The binder, an antibody Fv, covered a patch of helices and loops on a core-binding (CB) domain-containing protein from a Candidatus Bathyarchaeota archaeon. This surface combined charged side chains with a hydrophobic stretch.

Target sequence: MDEIYDFDVAIRRHRKILAQLRHGELALSFLDHIASFGLSKASVAKHAGHLISLLRVMDFDPATATRKDVERIVAWINSQPYREWTRRDKKLVLKKFIQYAKCGSCDRDTPYPPEVGWIKRRENGRDCRVKPDAP

Starting design: VH: EVHLVESGGALVKPGGSLKLSCAASGFTSNFPFASWVRQTPDKRLEWVATINIALGVTYYPDSVKGQFTISRDNAKNTLYLQMSSLKSEDTAMYYCSIGNDSGMDYWGQGTSVTVSS VL: DVLMTQTPLSLPVSLGDQASISCKSSQSVLDSDGNNYLEWYLQKPGQSPKLLVYKASNRFSGVPDRFSGSGSGTDFTLKISRVEAEDLGTYYCFQNLQRTAAFGGGTKLEIK

Predicted complex (target, then binder):
């Protein structure tokens, strides 16, 4: 057993796909930005994968996104047959990406803009953890 | 290998209504936008509606806003165009298409609508 | 409210000629993401339209490299470096910026 998952190959593949999508250059800039924080290659690859699915459906400009725009794409995430952690990860990537688009940064000290700040992690008994299905 | 097949085109009297269908097979999640485009007898192409299949947002030109309604049934993989208050100017070949921000990648063969007394 | 104007309306050519088709938009099709959302379609007789070029200059899959799109903002050009019989038909430009979409009036490429 000598199989090594090559995150550099995954990142390269994802960047190629992103370059063809609307707002793809902003997404590539965002990936470079978060990589400069010292995120692992696995984390960068995961962010890129989530961005691909988000950008494919995003018909609004992330820099001028409204609360309604964000609500629609969050509802779409919730409607997909995703596991709960996948929903949570996609929402976090969405928040950070919109933050980057509006503010030029998504570092720890940059507050979330109001359009995404309402997106919350799961809370006990009443949150975006609607009964997700496993595979 | 996406295939789109329109149906429901007919001869309709002015003021009438008609619902067109577009059945998709081989559809992939890579094509979030579905559209109706019509071609009038003078060969002009006119965009008449788009829906974001994922988000449900719809778009229309002013010329048909309030007259046409695009919708989808994702379970049946089918796109619809509800047309009302039809006029002779609505006489055309109606195409459905799917695509993304890079364009309308796949087109059906069209269904003919004639509005005449 | 965007008006797309194509010239010429008819373009007679001999096979092997270079062809050039102009498309002008009443409003800029340059988006905030830096792309020009202008497309070119070819409709051959008896067929539905087919995508040739997207984002002003990108050839769609399977489109020969004798087709090239150029331009920015409001002025766009489609060039065919050497016209072949399979290129005959009607060409349409299409802008698709912010879901305010519109076709040009068409240019018929035909044998002289």

Numbering is sequential along each chain; binder residues are marked VH or VL, and unmarked residues are the target's. VH lay against Arg56, Val57, Asp59, Arg72, Ile73 and Trp76, VL met Gln20, His23 and Asp61, and both reached Arg22. All structures and binding effects were predictions from assessing computer-modelled interfaces, not measurements.

## Mutant 1: VH L55W + VH D101Y

VH Leu55, in CDR-H2, rested on the target's Val57, Ile73 and Trp76, and VH Asp101, in CDR-H3, lay against Arg22. The modelled interface deteriorated sharply. Neither new residue could be placed reliably, so contacts offered no explanation, though either ring may have been too bulky.

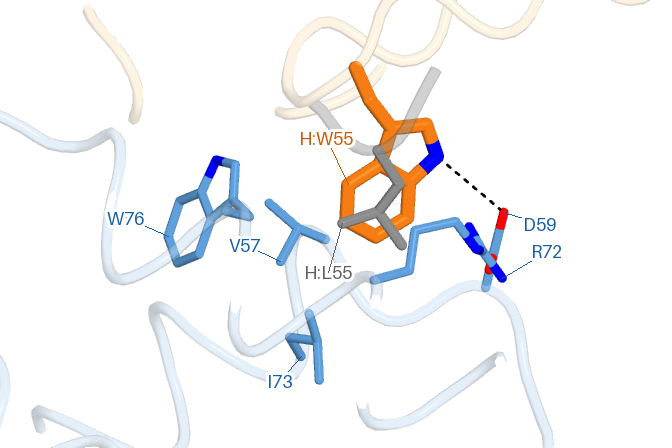
VH L55W near target Val57, Ile73 and Trp76, with the old side chain gray, the new one orange and target residues blue. In every panel, a dashed line is a polar contact in that particular model; a bond that most other predictions lack is treated as absent in the text.

## Mutant 2: VL Q98G

VL Gln98, in CDR-L3, only grazed Arg22. Predicted affinity was higher, and this became the best design so far. The glycine also just grazed Arg22, while VH Pro32 loosened against Arg56. These contacts did not explain the gain; glycine may have let the loop settle more comfortably.

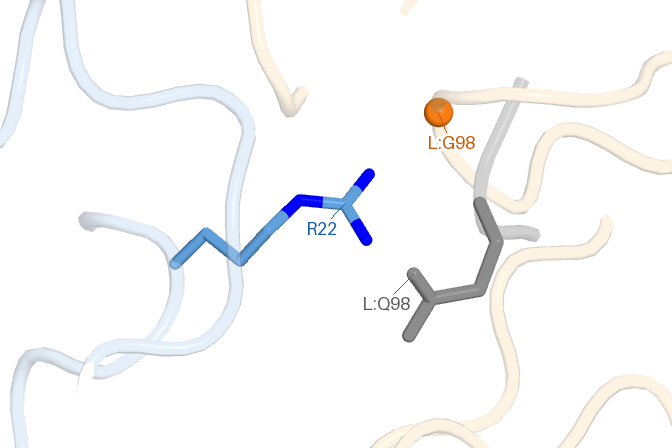
VL Q98G beside target Arg22.

## Mutant 3: VH P32R + VH L55S

VH Pro32, in CDR-H1, brushed Arg56, and VH Leu55 covered the hydrophobic stretch. The predicted effect was negative. The arginine hydrogen-bonded to the backbone of target residues 55, 56 and 58 but came near the similarly charged Arg22. The serine kept only Val57, and VH Phe33 and VH Asn52 lost Asp59. Repulsion, lost packing or both could have been responsible.

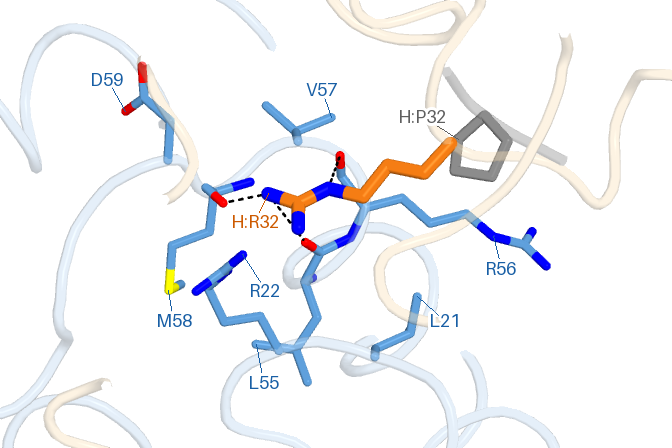
VH P32R with target Arg22, Leu55, Arg56 and Met58, the old binder laid onto the new pose.

## Mutant 4: VH F33Y + VL Y54L

VH Phe33, in CDR-H1, lay against Asp59, while the framework residue VL Tyr54 skimmed Gln20. Predicted affinity was much lower. The new tyrosine still met Asp59, and the leucine had no stable contact. Such modest changes explained little, and neither replacement could be singled out.

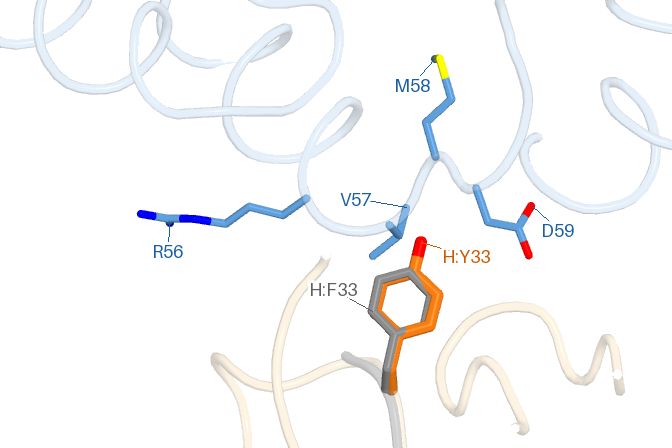
VH F33Y beside target Val57, Met58 and Asp59.

## Mutant 5: VH F33V + VL D33S

VH Phe33 rested on Asp59; VL Asp33, in CDR-L1, lay against His23 and hydrogen-bonded to its backbone. The predicted effect was strongly negative. The valine lost Asp59, the serine merely brushed Leu26, and a salt bridge from VL Asp31 to Arg22 disappeared. Shortening both side chains probably removed support from separate parts of the site.

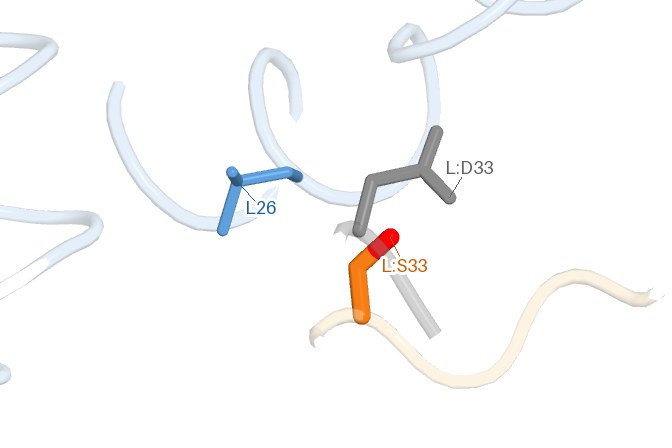
VL D33S near target Leu26, the old binder laid onto the new pose.

## Mutant 6: VH F31S + VH S102L

Neither VH Phe31 in CDR-H1 nor VH Ser102 in CDR-H3 touched the target consistently. The modelled interface improved, and both replacements joined VL Q98G in the best design so far. The serine made no stable contact and the leucine only skimmed Gln20. The benefit may have come through loop shape, but could not be assigned to either one.

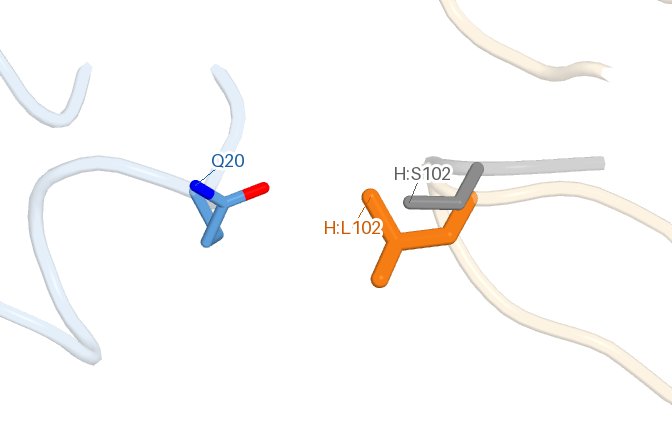
VH S102L near target Gln20.

## Mutant 7: VH V57G

VH Val57, in CDR-H2, leaned on Arg72. Predicted affinity was essentially unchanged, and the valine stayed. The glycine scarcely reached Arg72, while VL Arg99 gained a salt bridge and a backbone hydrogen bond with Asp59. Either the valine contributed little or gains elsewhere offset its loss.

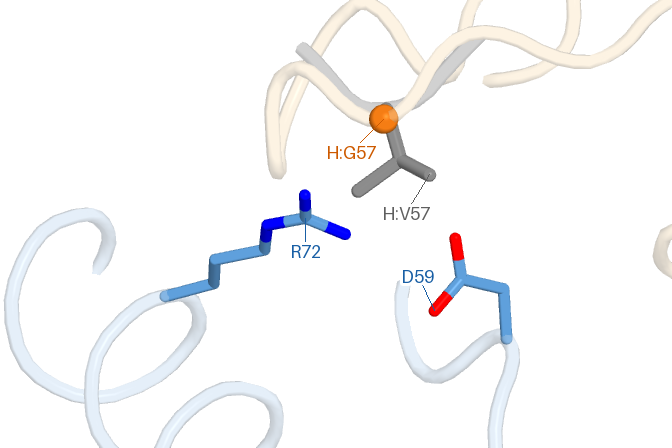
VH V57G with target Asp59 and Arg72.

## Mutant 8: VH V57G + VH G103D

VH Val57 again started against Arg72, and VH Gly103, in CDR-H3, had no lasting contact. The modelled interface deteriorated. The aspartate found no partner, VH Asp101 and VL Asp31 lost their salt bridges to Arg22, and VH Asn30 lost its hydrogen bond to Arg56. Since VH V57G alone had been neutral, the aspartate was the likelier cause.

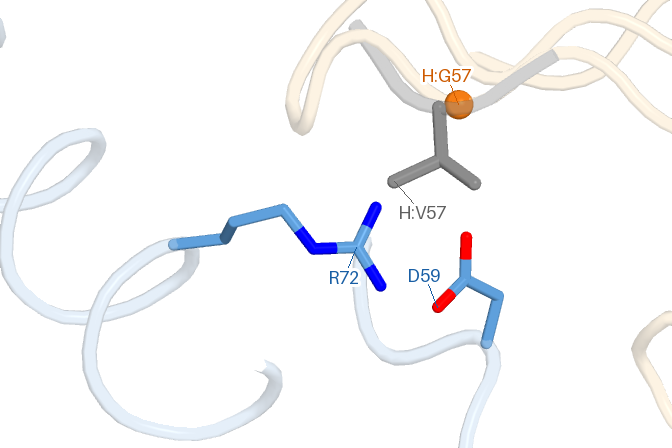
VH V57G in the double mutant, with target Asp59 and Arg72.

## Mutant 9: VH Y59R + VL Y54R

VH Tyr59, in CDR-H2, lay against the target's Asp59 and hydrogen-bonded to it; VL Tyr54 brushed Gln20. Predicted affinity was lower. VH Arg59 formed a salt bridge with Asp59, and VL Arg54 still only brushed Gln20. However, the links from VL Asp31 to Arg22, VH Asn30 to Arg56 and VL Lys55 to Gln20 vanished, perhaps outweighing the new charge pair.

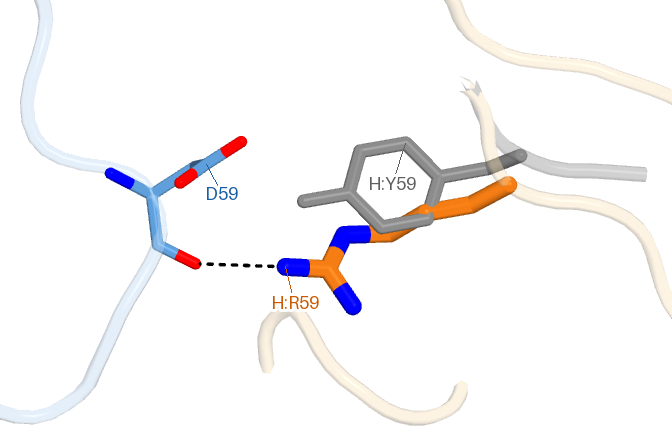
VH Y59R beside target Asp59.

## Mutant 10: VL N35E

VL Asn35, in CDR-L1, had no regular partner on the target. The modelled interface deteriorated markedly. The glutamate sat near Glu25, and VL Lys55 lost its hydrogen bond to the Gln20 backbone. Repulsion between the carboxylates was the likely reason: a position without contacts can still lie within range of a charge.

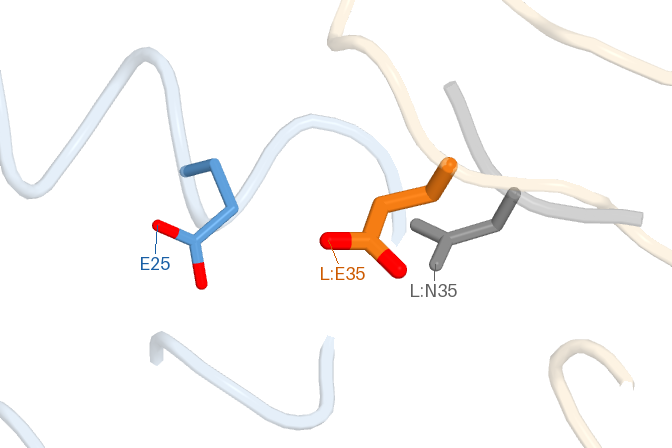
VL N35E near target Glu25.

## Mutant 11: VL L97M

VL Leu97, in CDR-L3, made glancing contact with Arg22. The predicted effect was neutral, so the leucine was kept. Methionine touched Arg22 just as lightly, as might be expected of a similar hydrophobic side chain. VL Arg99 gained a salt bridge to Asp69 without evident benefit.

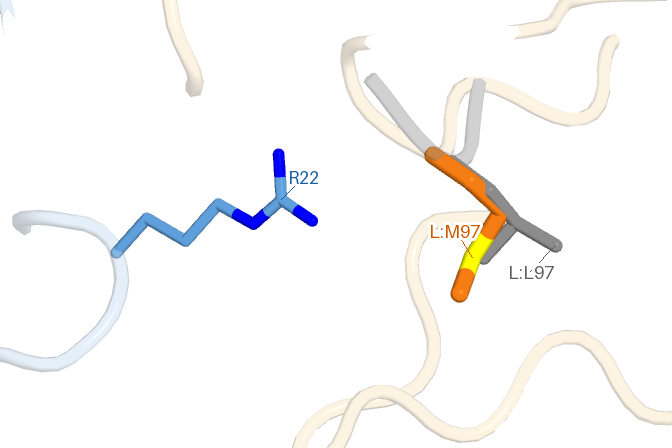
VL L97M beside target Arg22.

## Mutant 12: VH A54G + VH L55F

VH Ala54, in CDR-H2, nestled against the target's Val57 and Trp76, and VH Leu55 covered both of these and Ile73. Predicted affinity was far lower. The glycine backbone hydrogen-bonded to Trp76, and the phenylalanine extended its packing to Asp59 and Arg72. Yet the salt bridges to Arg22 broke, suggesting that the reshaped loop shifted the binder at the expense of distant contacts.

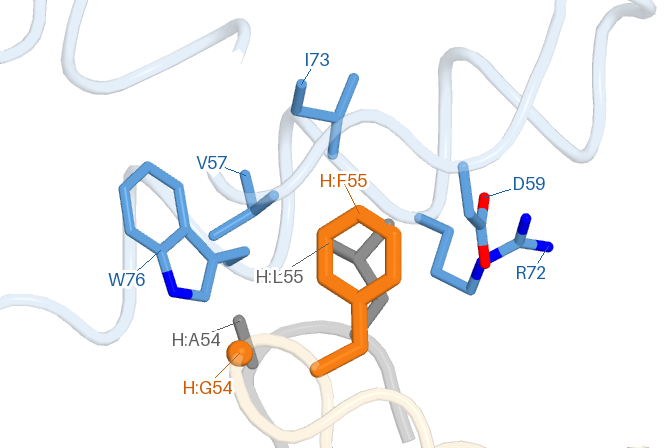
VH A54G + VH L55F with target Val57, Asp59, Arg72, Ile73 and Trp76.

## Mutant 13: VH G103D

VH Gly103, which had no stable contact, was now replaced alone. The predicted effect was negative. The aspartate hardly touched Arg22, VH Asp101 lost its packing and salt bridge there, and VH Asn30 let go of Arg56. The resemblance to mutant 8 suggested that added bulk or charge here disturbed CDR-H3.

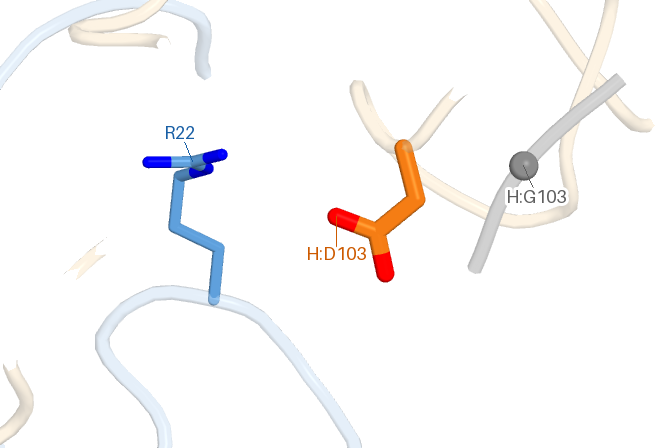
VH G103D near target Arg22.

## Mutant 14: VL D31L

VL Asp31, in CDR-L1, formed a salt bridge with Arg22. The modelled interface deteriorated severely. The leucine settled against His23 instead, and VL Arg99 paired with Asp59. Apparently neither made up for the lost charge partner of Arg22.

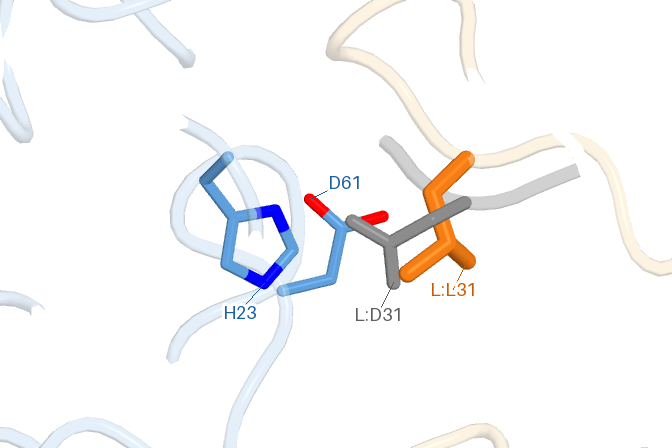
VL D31L with target His23 and Asp61, the old binder laid onto the new pose.

## Mutant 15: VH F33N

The ring of VH Phe33 rested against Asp59. With asparagine there, predicted affinity was much lower. No dependable pose emerged, so the new contacts were unknown. Together with the tyrosine and valine mutants, this hinted that the position needed phenylalanine's particular shape and nonpolar character.

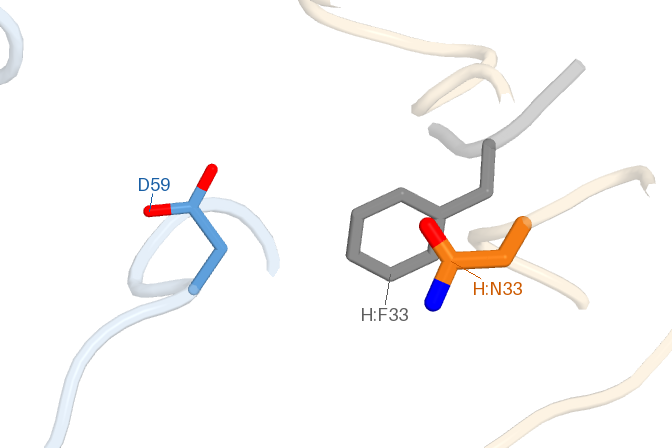
VH F33N near target Asp59.

## Mutant 16: VH F33H + VH V57Y

VH Phe33 lay on Asp59, and VH Val57 on Arg72. The predicted effect was strongly negative. The histidine scarcely met Asp59, whereas the tyrosine kept Arg72 and added a hydrogen bond to Asp69. Losing the phenylalanine was the more plausible cause, although the tyrosine was never tested alone.

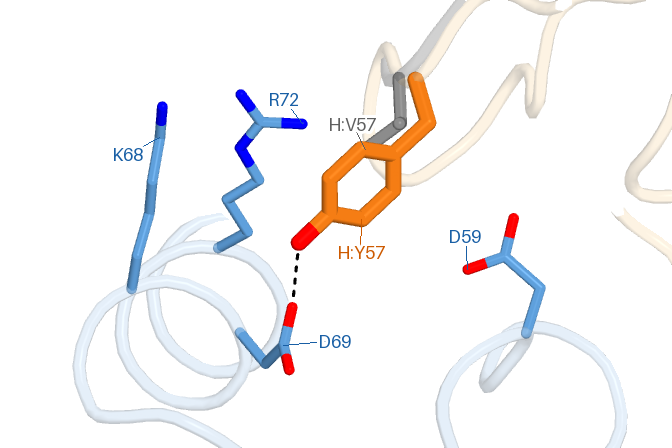
VH V57Y with target Asp69 and Arg72.

## What the predictions favored

The best design overall was mutant 6, carrying VL Q98G + VH F31S + VH S102L. Its interface was modelled with confidence, and its predicted affinity was much higher than that of the starting design.

Final design: VH: EVHLVESGGALVKPGGSLKLSCAASGFTSNSPFASWVRQTPDKRLEWVATINIALGVTYYPDSVKGQFTISRDNAKNTLYLQMSSLKSEDTAMYYCSIGNDLGMDYWGQGTSVTVSS VL: DVLMTQTPLSLPVSLGDQASISCKSSQSVLDSDGNNYLEWYLQKPGQSPKLLVYKASNRFSGVPDRFSGSGSGTDFTLKISRVEAEDLGTYYCFQNLGRTAAFGGGTKLEIK

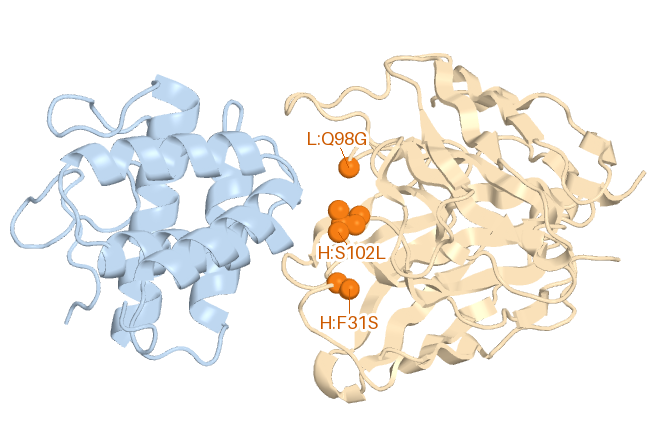
The final complex, with the target pale blue, the binder pale orange and side chains that differ from the start as orange spheres.

The gains came at positions with little direct contact, and the predictions favored preserving the central ones. Target Arg22 was best served by acidic partners at VL Asp31 and VH Asp101. Asp59 suited the nonpolar ring of VH Phe33, with hydrogen bonds from VH Asn52 and VH Tyr59. Target Val57, Ile73 and Trp76 took compact aliphatic side chains at VH Ala54 and VH Leu55, though these were only replaced in double mutants. Polar residues completed the rim: VH Asn30 at Arg56, VL Ser32 at Asp61, VL Asp33 at His23 and VL Lys55 at Gln20.

The predictions argued against an acid at VL 35 or VH 103, against replacing VH Phe33 or VL Asp31, and against accepting new contacts at the cost of the salt bridges to Arg22.